A Helical Minibinder on an Archaeal EF-Tu-Type Domain

The target is an elongation factor Tu-type domain-containing protein from Archaea, possibly one domain of a longer chain. The binder is a minibinder of 73 residues.

Target sequence: MVYPGRLLYLKDHTFRAKGPAIVGMRVVAGRVHIGQRIMKLDGTPVGQIKSLRTRDSEDVKQGVEGDELAVAVRGPTVGRHIEELDEFYVDVPESHAKRLKNIELDSKEQEILDELIKLHRKENHFWGR

Starting binder sequence: MKKSMTKEEFQEMAGELIDDAVAEAKAAKTEEEKQRIYKSASNIIKNLAGFFGKTDEDKREALEQLKRRMERV

Predicted complex (target, then binder):
Amino acid sequence: MVYPGRLLYLKDHTFRAKGPAIVGMRVVAGRVHIGQRIMKLDGTPVGQIKSLRTRDSEDVKQGVEGDELAVAVRGPTVGRHIEELDEFYVDVPESHAKRLKNIELDSKEQEILDELIKLHRKENHFWGR
Amino acid sequence: MKKSMTKEEFQEMAGELIDDAVAEAKAAKTEEEKQRIYKSASNIIKNLAGFFGKTDEDKREALEQLKRRMERV
């Protein structure tokens, strides 16, 4: 199950501009997992998370609220597609969004899910029904 | 005790960055473009060293390598 998450690209945390981009992010709400796709807050697709590393250089599979991680993302180039202080949502697949409606989420997770539904419905009015 | 990023891991990451910067600089059309590439790579090395807790000596060595490699372009 892909749960909602929100990430902040921290200032002075660019570690590689592309191929993949590697940047420092804080998980500001929810959670993030390797393999998930992320998008900008306006719904623009960004890319896929390849890896998460702690400050101790340990690979981890998941980040939770409050974590600061080196995040490798396949797809974007820093300075073209993403910039410091950008924020991102974990892009929850439609089938998971449907299932999450029947699960009790915390208030921050619910806010993200509501916004994801709104954003996807700009292109598909019935998304997540 | 948790492990920190090793000097070898840092050198590998910095080396890949430097290789990318040099390749980009070789394709650059102007000296201004080469200087932007150099400045960007330098900042990234500093960010990398800061996040992973590398010593000032390790950081300085990587920055000197970048400088030497970019001067040959």
């Amino acid at each position: 199950m892909v749960y909602p998450g929100r990430l902040l690209y921290l200032k002075d945390h660019t570690f590689r501009a592309k191929g993949p981009a590697i940047v420092g992010m804080r998980v500001v709400a929810g959670r993030v997992h390797i393999g998930q796709r992320i998008m900008k807050l306006d719904g623009t697709p960004v890319g896929q998370i390849k890896s998460l590393r702690t400050r101790d250089s340990e690979d981890v599979k998941q980040g939770v609220e409050g974590d600061e991680l080196a995040v490798a993302v396949r797809g974007p180039t820093v300075g073209r597609h993403i910039e410091e202080l950008d924020e991102f949502y974990v892009d929850v697949p439609e089938s998971h969004a449907k299932r999450l409606k029947n699960i009790e989420l915390d208030s921050k997770e619910q806010e993200i899910l509501d916004e994801l539904i709104k954003l996807h419905r700009k292109e598909n009015h019935f998304w997540g029904r | 005790m948790k492990k920190s990023m090793t000097k070898e891991e840092f050198q590998e990451m910095a080396g890949e960055l430097i290789d990318d910067a040099v390749a980009e600089a070789k394709a650059a059309k102007t000296e201004e473009e080469k200087q932007r590439i150099y400045k960007s790579a330098s900042n990234i090395i500093k960010n990398l060293a800061g996040f992973f807790g590398k010593t000032d000596e390790d950081k300085r060595e990587a920055l000197e390598q970048l400088k030497r490699r970019m001067e040959r372009v």

Every structure and every verdict on binding here is computed, resting on how a model judges the interface; nothing is measured, and whether any of these designs really binds is unknown.

The starting design sits with two helices and the loop before them against one face of the target. The centre of the modelled contact is Phe51, on the binder's second helix. It lies against the target's His13, Phe15, Thr54, Arg55, Leu69 and Ala70, a largely nonpolar patch with an arginine at its edge. Around it on the same helix, Ile44 covers the target's Thr14 and Phe15, Leu48 covers Phe15, and Phe52 rests on Arg55 and Ser57. Asn47 touches Asp12 and Phe15, and its side chain hydrogen-bonds to the backbone of Thr14. The first helix supplies charge: Glu9 pairs with the target's Arg53, while Glu16 and Asp20 both pair with Arg16. In the loop, Met5 sits on Ser57. This design is the first lead, and each variant below is compared with the lead current at that point.

Variant 1. The variant carrying the mutations E9L, I44V, N47V and F51H binds the target far worse, probably. Glu9 gives up its charge partner, Arg53 of the target; Asn47 gives up its hydrogen bond to Thr14; and Phe51 gives up its broad nonpolar contact. The model cannot place the mutated binder reliably on the target, so no new contacts can be read. Losing charge, polarity and nonpolar surface together plausibly explains the drop, but nothing here separates the four changes. The starting design remains the current lead.

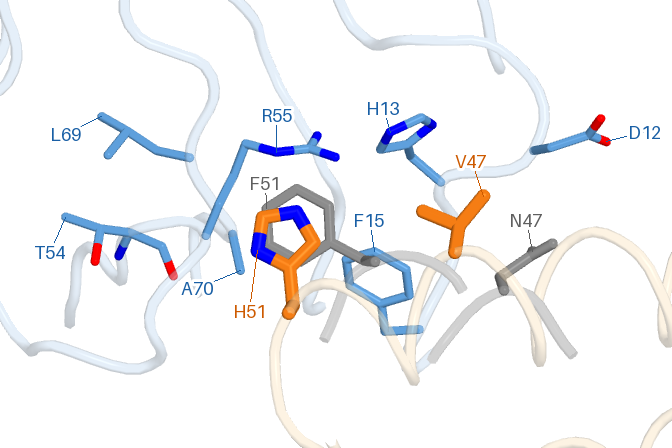
Close-up of F51H and N47V near the target's Asp12, His13, Phe15, Thr54, Arg55, Leu69 and Ala70, with old side chains in gray, new ones in orange and target residues in blue. Dashes in these pictures mark polar contacts in a single prediction; some don't hold up in repeat predictions, and the text doesn't count them.

Variant 2. M5H may render the binder, relative to the current lead, less potent at binding the target, by the model's estimate. Met5 lies in the binder's loop, against the target's Ser57. His5 only grazes Asp56 and Ser57. Elsewhere, the backbone of Phe51 gains a hydrogen bond to the target's Arg55, while Ile44 loses Thr14. A likely reason is that histidine, more polar than methionine, covers this spot less well. The lead is unchanged.

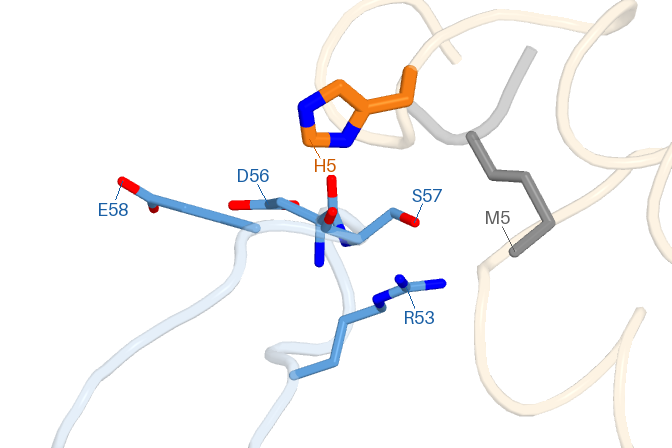
Close-up of M5H near the target's Arg53, Asp56, Ser57 and Glu58.

Variant 3. Swapping in F51E is predicted to leave the binder a far weaker binder of the target. Phe51 is the residue at the centre of the second helix's contact, set against the target's Phe15, Leu69 and Ala70 and their neighbours. With glutamate there, the model finds no pose it can trust. The inference is simple: a charged side chain is poorly suited to a largely nonpolar patch, and the nearby Arg55 does not appear to compensate. The starting design stays in the lead.

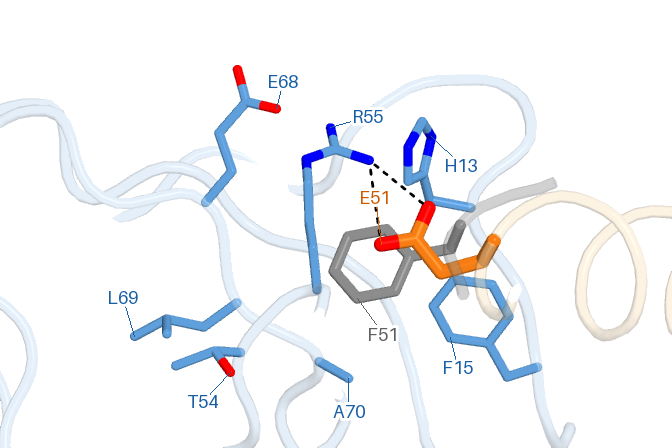
Close-up of F51E near the target's His13, Phe15, Thr54, Arg55, Glu68, Leu69 and Ala70.

Variant 4. From what the model says, L17P likely enhances binding. Residue 17 is on the binder's first helix and has no steady contact with the target, either as leucine or as proline. The changes appear on the other helix, where Phe51 now also lies against the target's Glu68 and its backbone hydrogen-bonds to Arg55. Proline usually disfavors the middle of a helix, so the result is unexpected, and the contacts do not show how the mutation brings it about. This variant becomes the current lead.

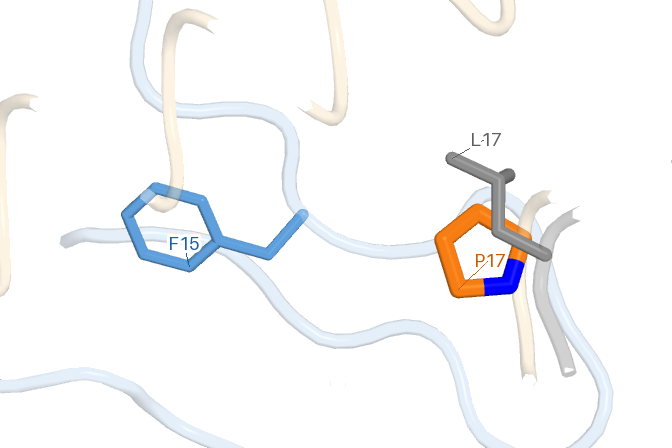
Close-up of L17P, with the target's Phe15 drawn.

Variant 5. The F52H variant binds the target about equally well, probably. In the current lead, Phe52, on the second helix, lies against the target's Arg53, Arg55 and Ser57. His52 keeps Arg55 and Ser57, loses Arg53, and gains a side-chain hydrogen bond to the backbone of Arg55. On the first helix, Glu16 loses its salt bridge with Arg16. Histidine is aromatic as well as polar, so the new hydrogen bond may offset what is lost. The L17P design is still the lead.

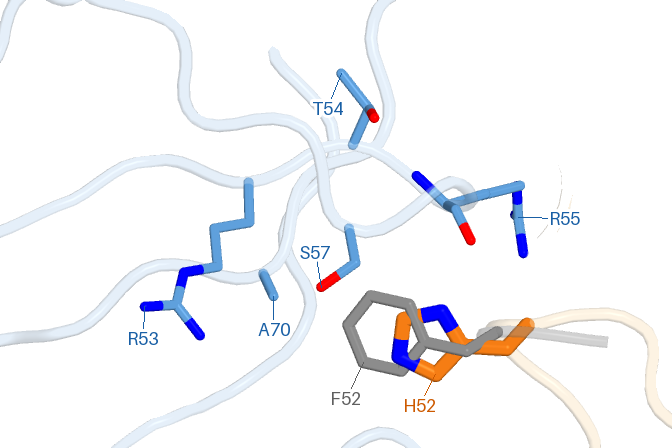
Close-up of F52H near the target's Arg53, Thr54, Arg55, Ser57 and Ala70.

Variant 6. L48F may render the binder, relative to the current lead, less potent at binding the target, again as a prediction. Leu48 is on the second helix, where it covers the target's Phe15. Phe48 meets the same residue, so the list of contacts gives no reason for the loss. One possibility is size: a bulkier ring may fit less comfortably in a place already filled by leucine. The lead does not change.

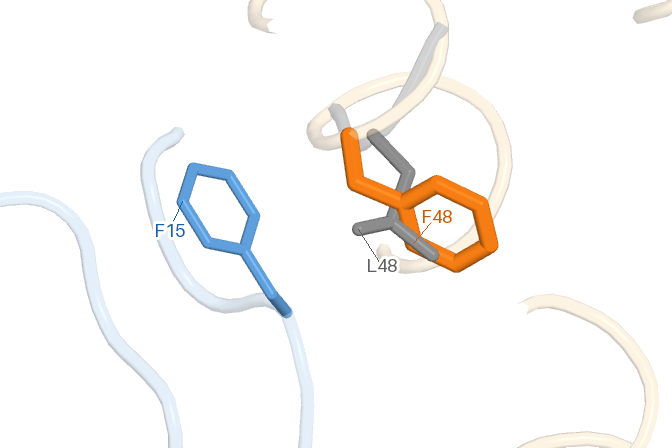
Close-up of L48F near the target's Phe15.

Variant 7. Swapping in F52Q is predicted to leave the binder a far weaker binder of the target. Phe52 again starts from firm contact with the target's Arg53, Arg55 and Ser57. Gln52 makes only slight contact with Arg55, Asp56 and Ser57, and the neighbouring Phe51 loses Glu68. Glutamine is polar but has no aromatic ring, which may be why it fares so much worse than histidine at the same position. The L17P design remains the lead.

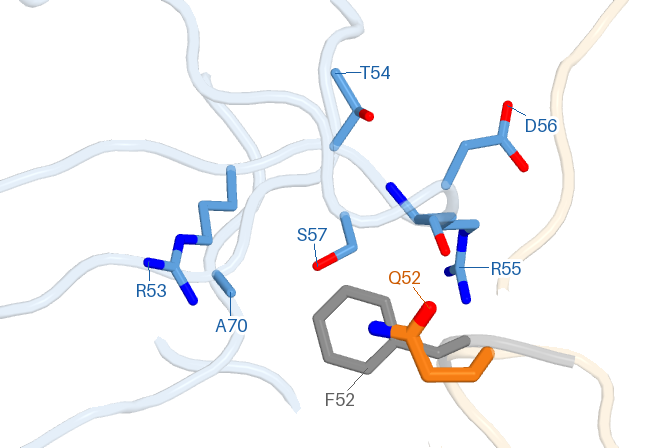
Close-up of F52Q near the target's Arg53, Thr54, Arg55, Asp56, Ser57 and Ala70.

Variant 8. From what the model says, E16L likely enhances binding. Glu16, on the first helix, both lies against the target's Arg16 and forms a salt bridge with it. Leu16 keeps the packing and gives up the charge pair. Asp20, also on the first helix, still pairs with that arginine. It may be that one acid is enough for Arg16, leaving leucine free to cover the nonpolar part of its long side chain. The design with L17P and E16L is now the current lead.

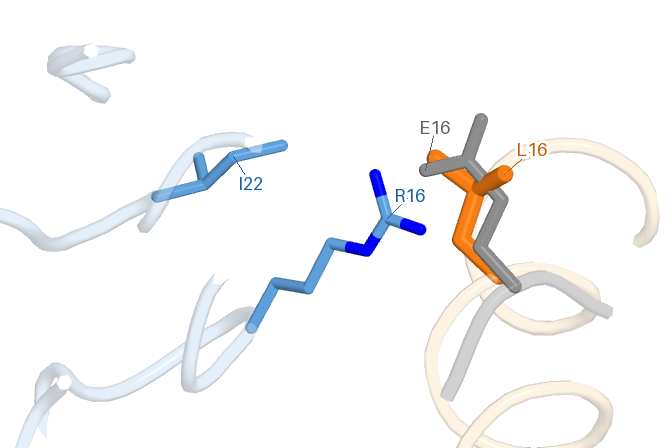
Close-up of E16L near the target's Arg16 and Ile22.

Variant 9. The D20Q variant binds the target worse, probably. Asp20 holds the remaining salt bridge from the first helix to the target's Arg16. Gln20 makes no steady contact with the target, and two neighbours slip as well: Leu16 no longer covers Arg16, and Ile44 loses Thr14. Glutamine is polar but uncharged, so the loss of the charge pair is the likely cause. The lead stands.

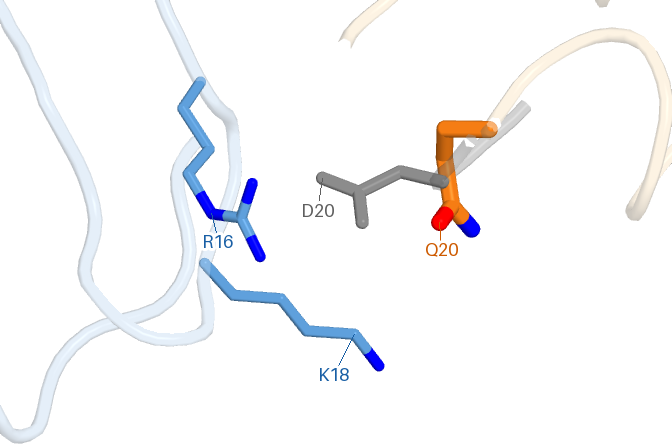
Close-up of D20Q near the target's Arg16 and Lys18.

Variant 10. E9N, L16E, F51V and F52D together may render the binder, relative to the current lead, far less potent at binding the target, the model suggests. In this lead Glu9 has only a light touch on the target's Ser57, Leu16 covers Arg16, and Phe51 and Phe52 form the aromatic centre of the interface. None of the four new residues can be placed with confidence. Replacing two phenylalanines with a smaller side chain and a charged one plausibly removes much of the nonpolar contact, though the individual shares remain unknown. The lead is kept.

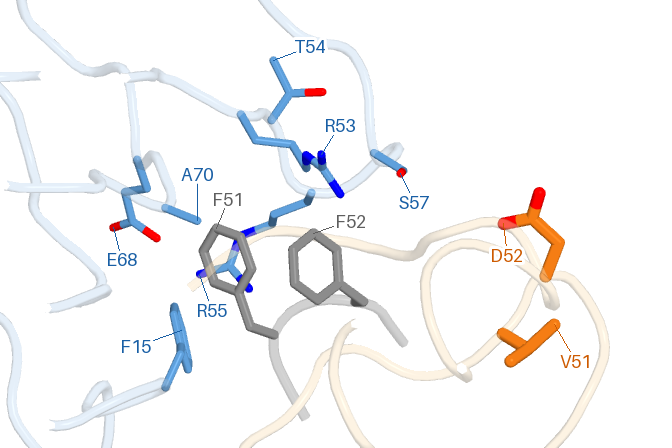
Close-up of F51V and F52D, the variant laid onto the earlier design's pose, near the target's Phe15, Arg53, Thr54, Arg55, Ser57, Glu68 and Ala70.

Variant 11. Swapping in F52Y is predicted to leave the binder a weaker binder of the target. Tyr52 lies against the same target residues as Phe52: Arg53, Arg55 and Ser57. The only chemical difference is an added hydroxyl group, for which the model shows no new partner. The contacts themselves do not explain the loss. The L17P and E16L design still leads.

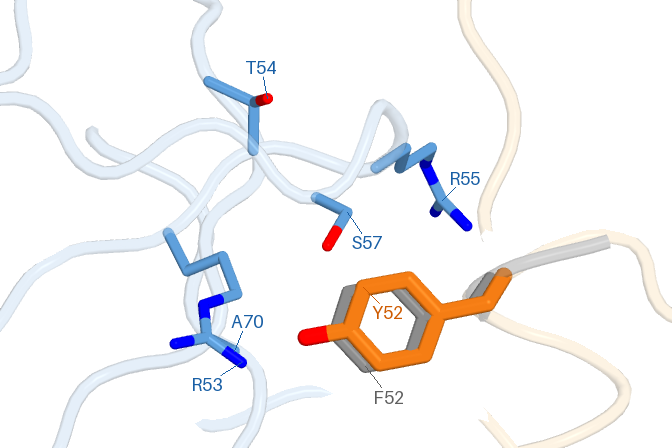
Close-up of F52Y near the target's Arg53, Thr54, Arg55, Ser57 and Ala70.

Variant 12. From what the model says, K2R likely has no real effect on binding. Lys2 is in the loop near the binder's start and only brushes the target's Asp56. Arg2 has no steady contact at all in this pose. Both side chains are positively charged, and so little contact is at stake that a near-equal result is unsurprising. The lead carries on without the mutation.

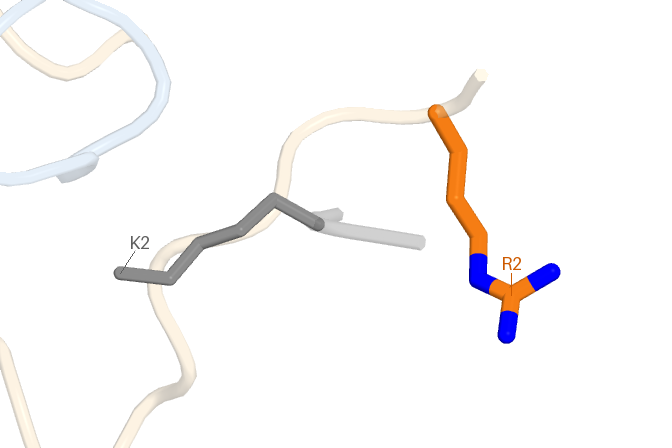
Close-up of K2R, the old binder laid onto the new pose, with no target residue close enough to be drawn.

Variant 13. The G50D variant binds the target about equally well, probably. Gly50 is on the second helix, just before the two phenylalanines, and has only marginal contact with the target's Arg55. Asp50 is no closer. Its negative charge could in principle suit an arginine, but the model shows no salt bridge, which fits the lack of effect. The lead is the same as before.

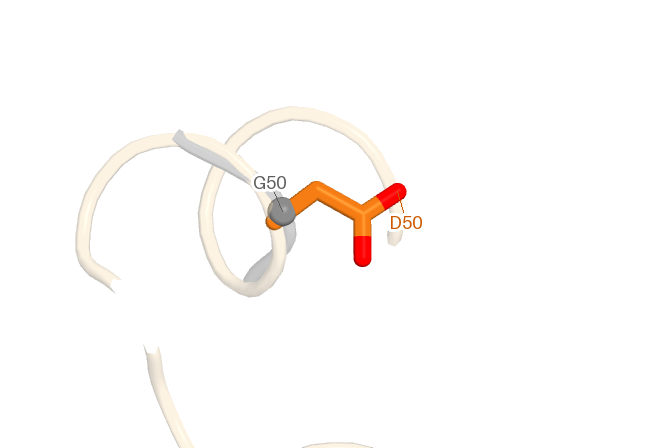
Close-up of G50D, with no target residue close enough to be drawn.

Variant 14. I44W, G50D, F51D and F52Y together may render the binder, relative to the current lead, far less potent at binding the target, on the model's reckoning. All four residues are on the second helix. Ile44 covers the target's Thr14 and Phe15, and Phe51 and Phe52 hold the centre. The mutated helix has no trustworthy pose. Alone, G50D is predicted to be neutral and F52Y to cost something less drastic, so I44W, F51D or the combination probably adds to the damage. A charge at position 51 is again a plausible contributor. The lead is retained.

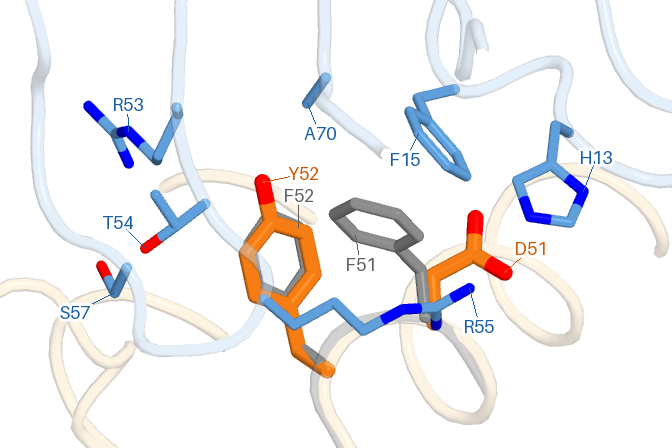
Close-up of F51D and F52Y, the variant laid onto the earlier design's pose, near the target's His13, Phe15, Arg53, Thr54, Arg55, Ser57 and Ala70.

Variant 15. Swapping in S4W, E9D, L16M and F52S is predicted to leave the binder a far weaker binder of the target. Here the pose can be read. Trp4 only skims the target's Arg55 and Asp56, Asp9 settles on Ser57, and Lys3 and Met5 gain contact with Asp56. Against this, Met16 has a looser hold on Arg16, Ser52 scarcely meets Arg55, and Ile44 loses Thr14. Serine is small and polar, so it probably cannot replace the surface of Phe52, but the four effects are not separated. The lead does not move.

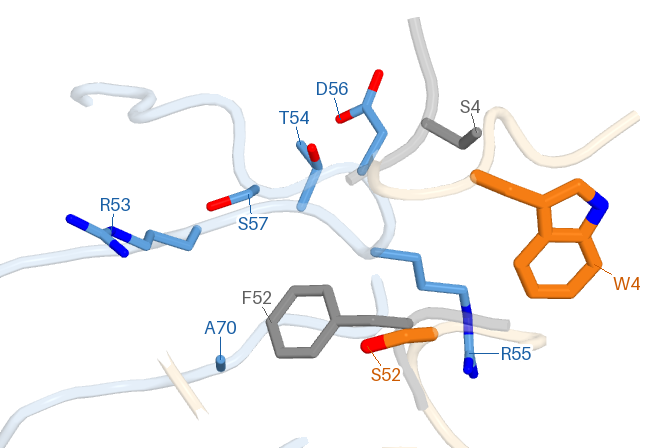
Close-up of F52S and S4W near the target's Arg53, Thr54, Arg55, Asp56, Ser57 and Ala70.

Variant 16. From what the model says, K2R, M13F, N43Q and L48A together likely have no real effect on binding. Phe13, on the first helix, gains the target's Phe15 and Ile22, where Met13 only grazed Arg53. On the second helix, Ala48 has a fainter contact with Phe15 than Leu48 had. Arg2 lacks a steady partner, and residue 43 has none before or after. The larger ring at 13 may compensate for the smaller side chain at 48, although the model cannot confirm that balance. The L17P and E16L design keeps its place.

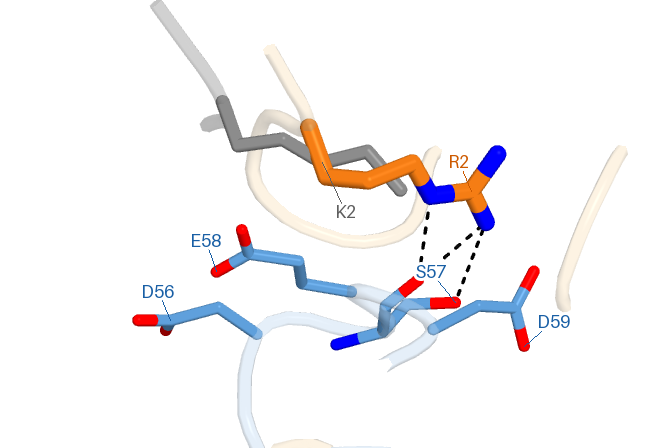
Close-up of K2R near the target's Asp56, Ser57, Glu58 and Asp59.

Variant 17. The F51W variant binds the target far worse, probably. Trp51 still lies against the target's His13, Phe15, Arg55, Glu68, Leu69 and Ala70, but it loses Thr54 and the backbone hydrogen bond to Arg55. The disturbance spreads: Met5 loses Ser57, Leu16 loses Arg16, and Phe52 loses Arg53. Tryptophan is aromatic but larger than phenylalanine, and its bulk may push the surrounding contacts out of place. Phe51 therefore stays in the lead.

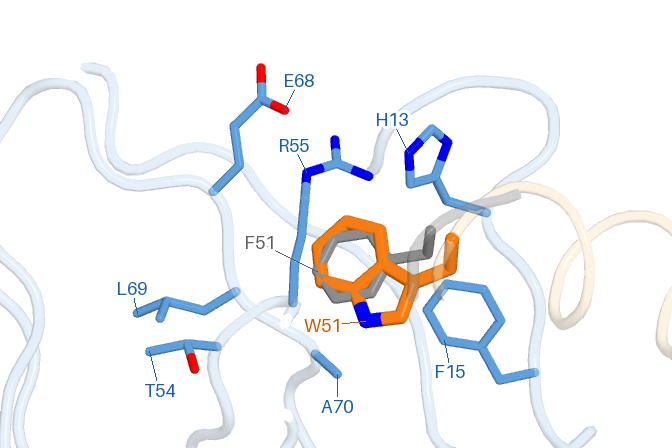
Close-up of F51W near the target's His13, Phe15, Thr54, Arg55, Glu68, Leu69 and Ala70.

Variant 18. K3L, I44V, L48I and F51Y together may render the binder, relative to the current lead, about equally potent at binding the target, as far as the model can tell. Val44 and Ile48 keep the contacts of the residues they replace, and Leu3 still only brushes Asp56. Tyr51 keeps His13, Phe15 and Arg55 and its side chain hydrogen-bonds to the backbone of Glu68 and Leu69, but the backbone bond to Arg55 is gone. Lys2 gains Ser57, and Met13 gains Phe15. Tyrosine's polar group may repay some of the lost packing. The lead is unchanged.

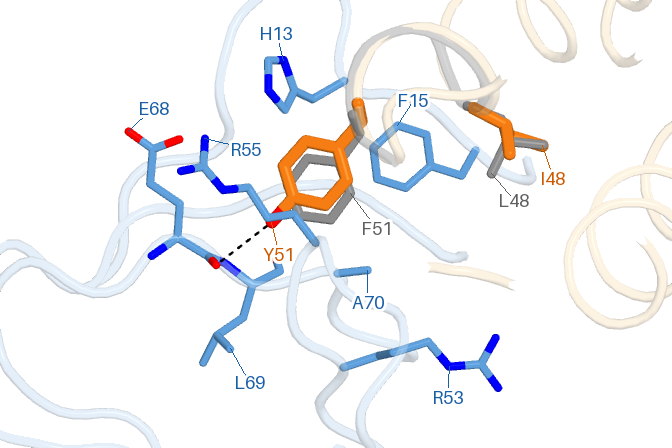
Close-up of F51Y and L48I near the target's His13, Phe15, Arg53, Arg55, Glu68, Leu69 and Ala70.

Variant 19. Swapping in K2R, N43Q, I44M and L48A is predicted to leave the binder a stronger binder of the target. Met44 keeps Thr14 and Phe15 and adds Arg16. Arg2 now lies against Asp56 and forms a salt bridge with it, while Ala48 still covers Phe15 and Gln43 has no steady contact. Methionine's longer side chain may account for the added reach at 44. Variant 16 shares the other three mutations without a predicted gain, which points towards I44M, but that variant also carries M13F, so the credit stays open. This variant becomes the current lead.

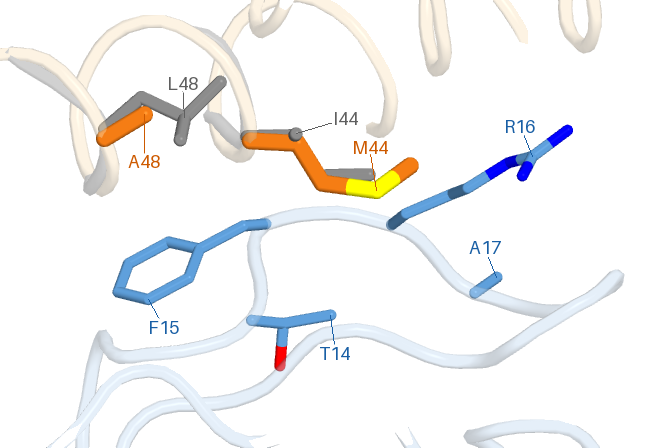
Close-up of I44M and L48A near the target's Thr14, Phe15, Arg16 and Ala17.

With the last variant described, variant 19 is the overall best, and it is predicted to bind far better than the starting design. It carries K2R, E16L, L17P, N43Q, I44M and L48A, and the model is confident of its interface.

Final binder sequence: MRKSMTKEEFQEMAGLPIDDAVAEAKAAKTEEEKQRIYKSASQMIKNAAGFFGKTDEDKREALEQLKRRMERV

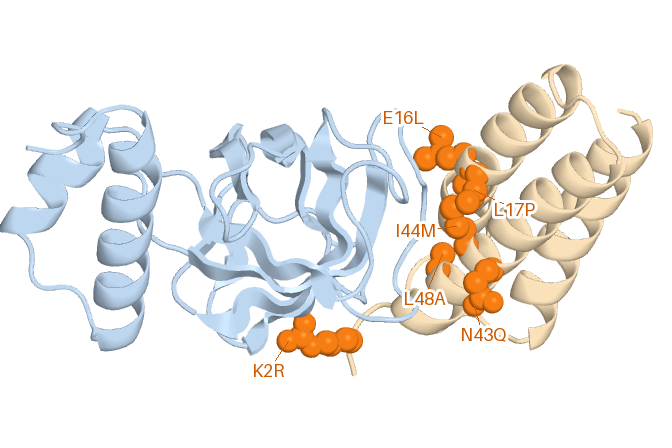
The whole final complex, with the target in pale blue, the binder in pale orange and the side chains that differ from the start as orange spheres.

What this target wants from a binder, so far as the predictions go, is an aromatic centre with well-placed charge around it. Position 51 matters most. Phenylalanine is favored against the target's Phe15, Leu69 and Ala70; tyrosine appears tolerable in company with other changes; glutamate and tryptophan are each predicted to be far worse alone. Position 52 favors phenylalanine, with histidine about equal. Tyrosine costs something there, and glutamine costs a great deal.

Around that centre, position 44 suits a flexible or modest nonpolar side chain: methionine belongs to the best design and valine to a neutral one, while tryptophan appears only in a failed combination. Position 48 needs little bulk, since alanine is accepted in the best design and phenylalanine is disfavored. Asn47 keeps its hydrogen bond to the target's Thr14 throughout the leads, and its only replacement comes within a failed group, so keeping it is prudent rather than proven.

On the first helix, the predictions favor leucine at 16 and an acid at 20, which share the target's Arg16 between packing and charge. In the loop, methionine is preferred to histidine at 5, and arginine at 2 can pair with Asp56, though it does so only in the final design. Proline at 17 helps for reasons the contacts leave unexplained, so it is a poor basis for a general rule. What to avoid is clearer: a charge at position 51, the loss of the aromatic ring at 52, and the loss of the acid that faces Arg16.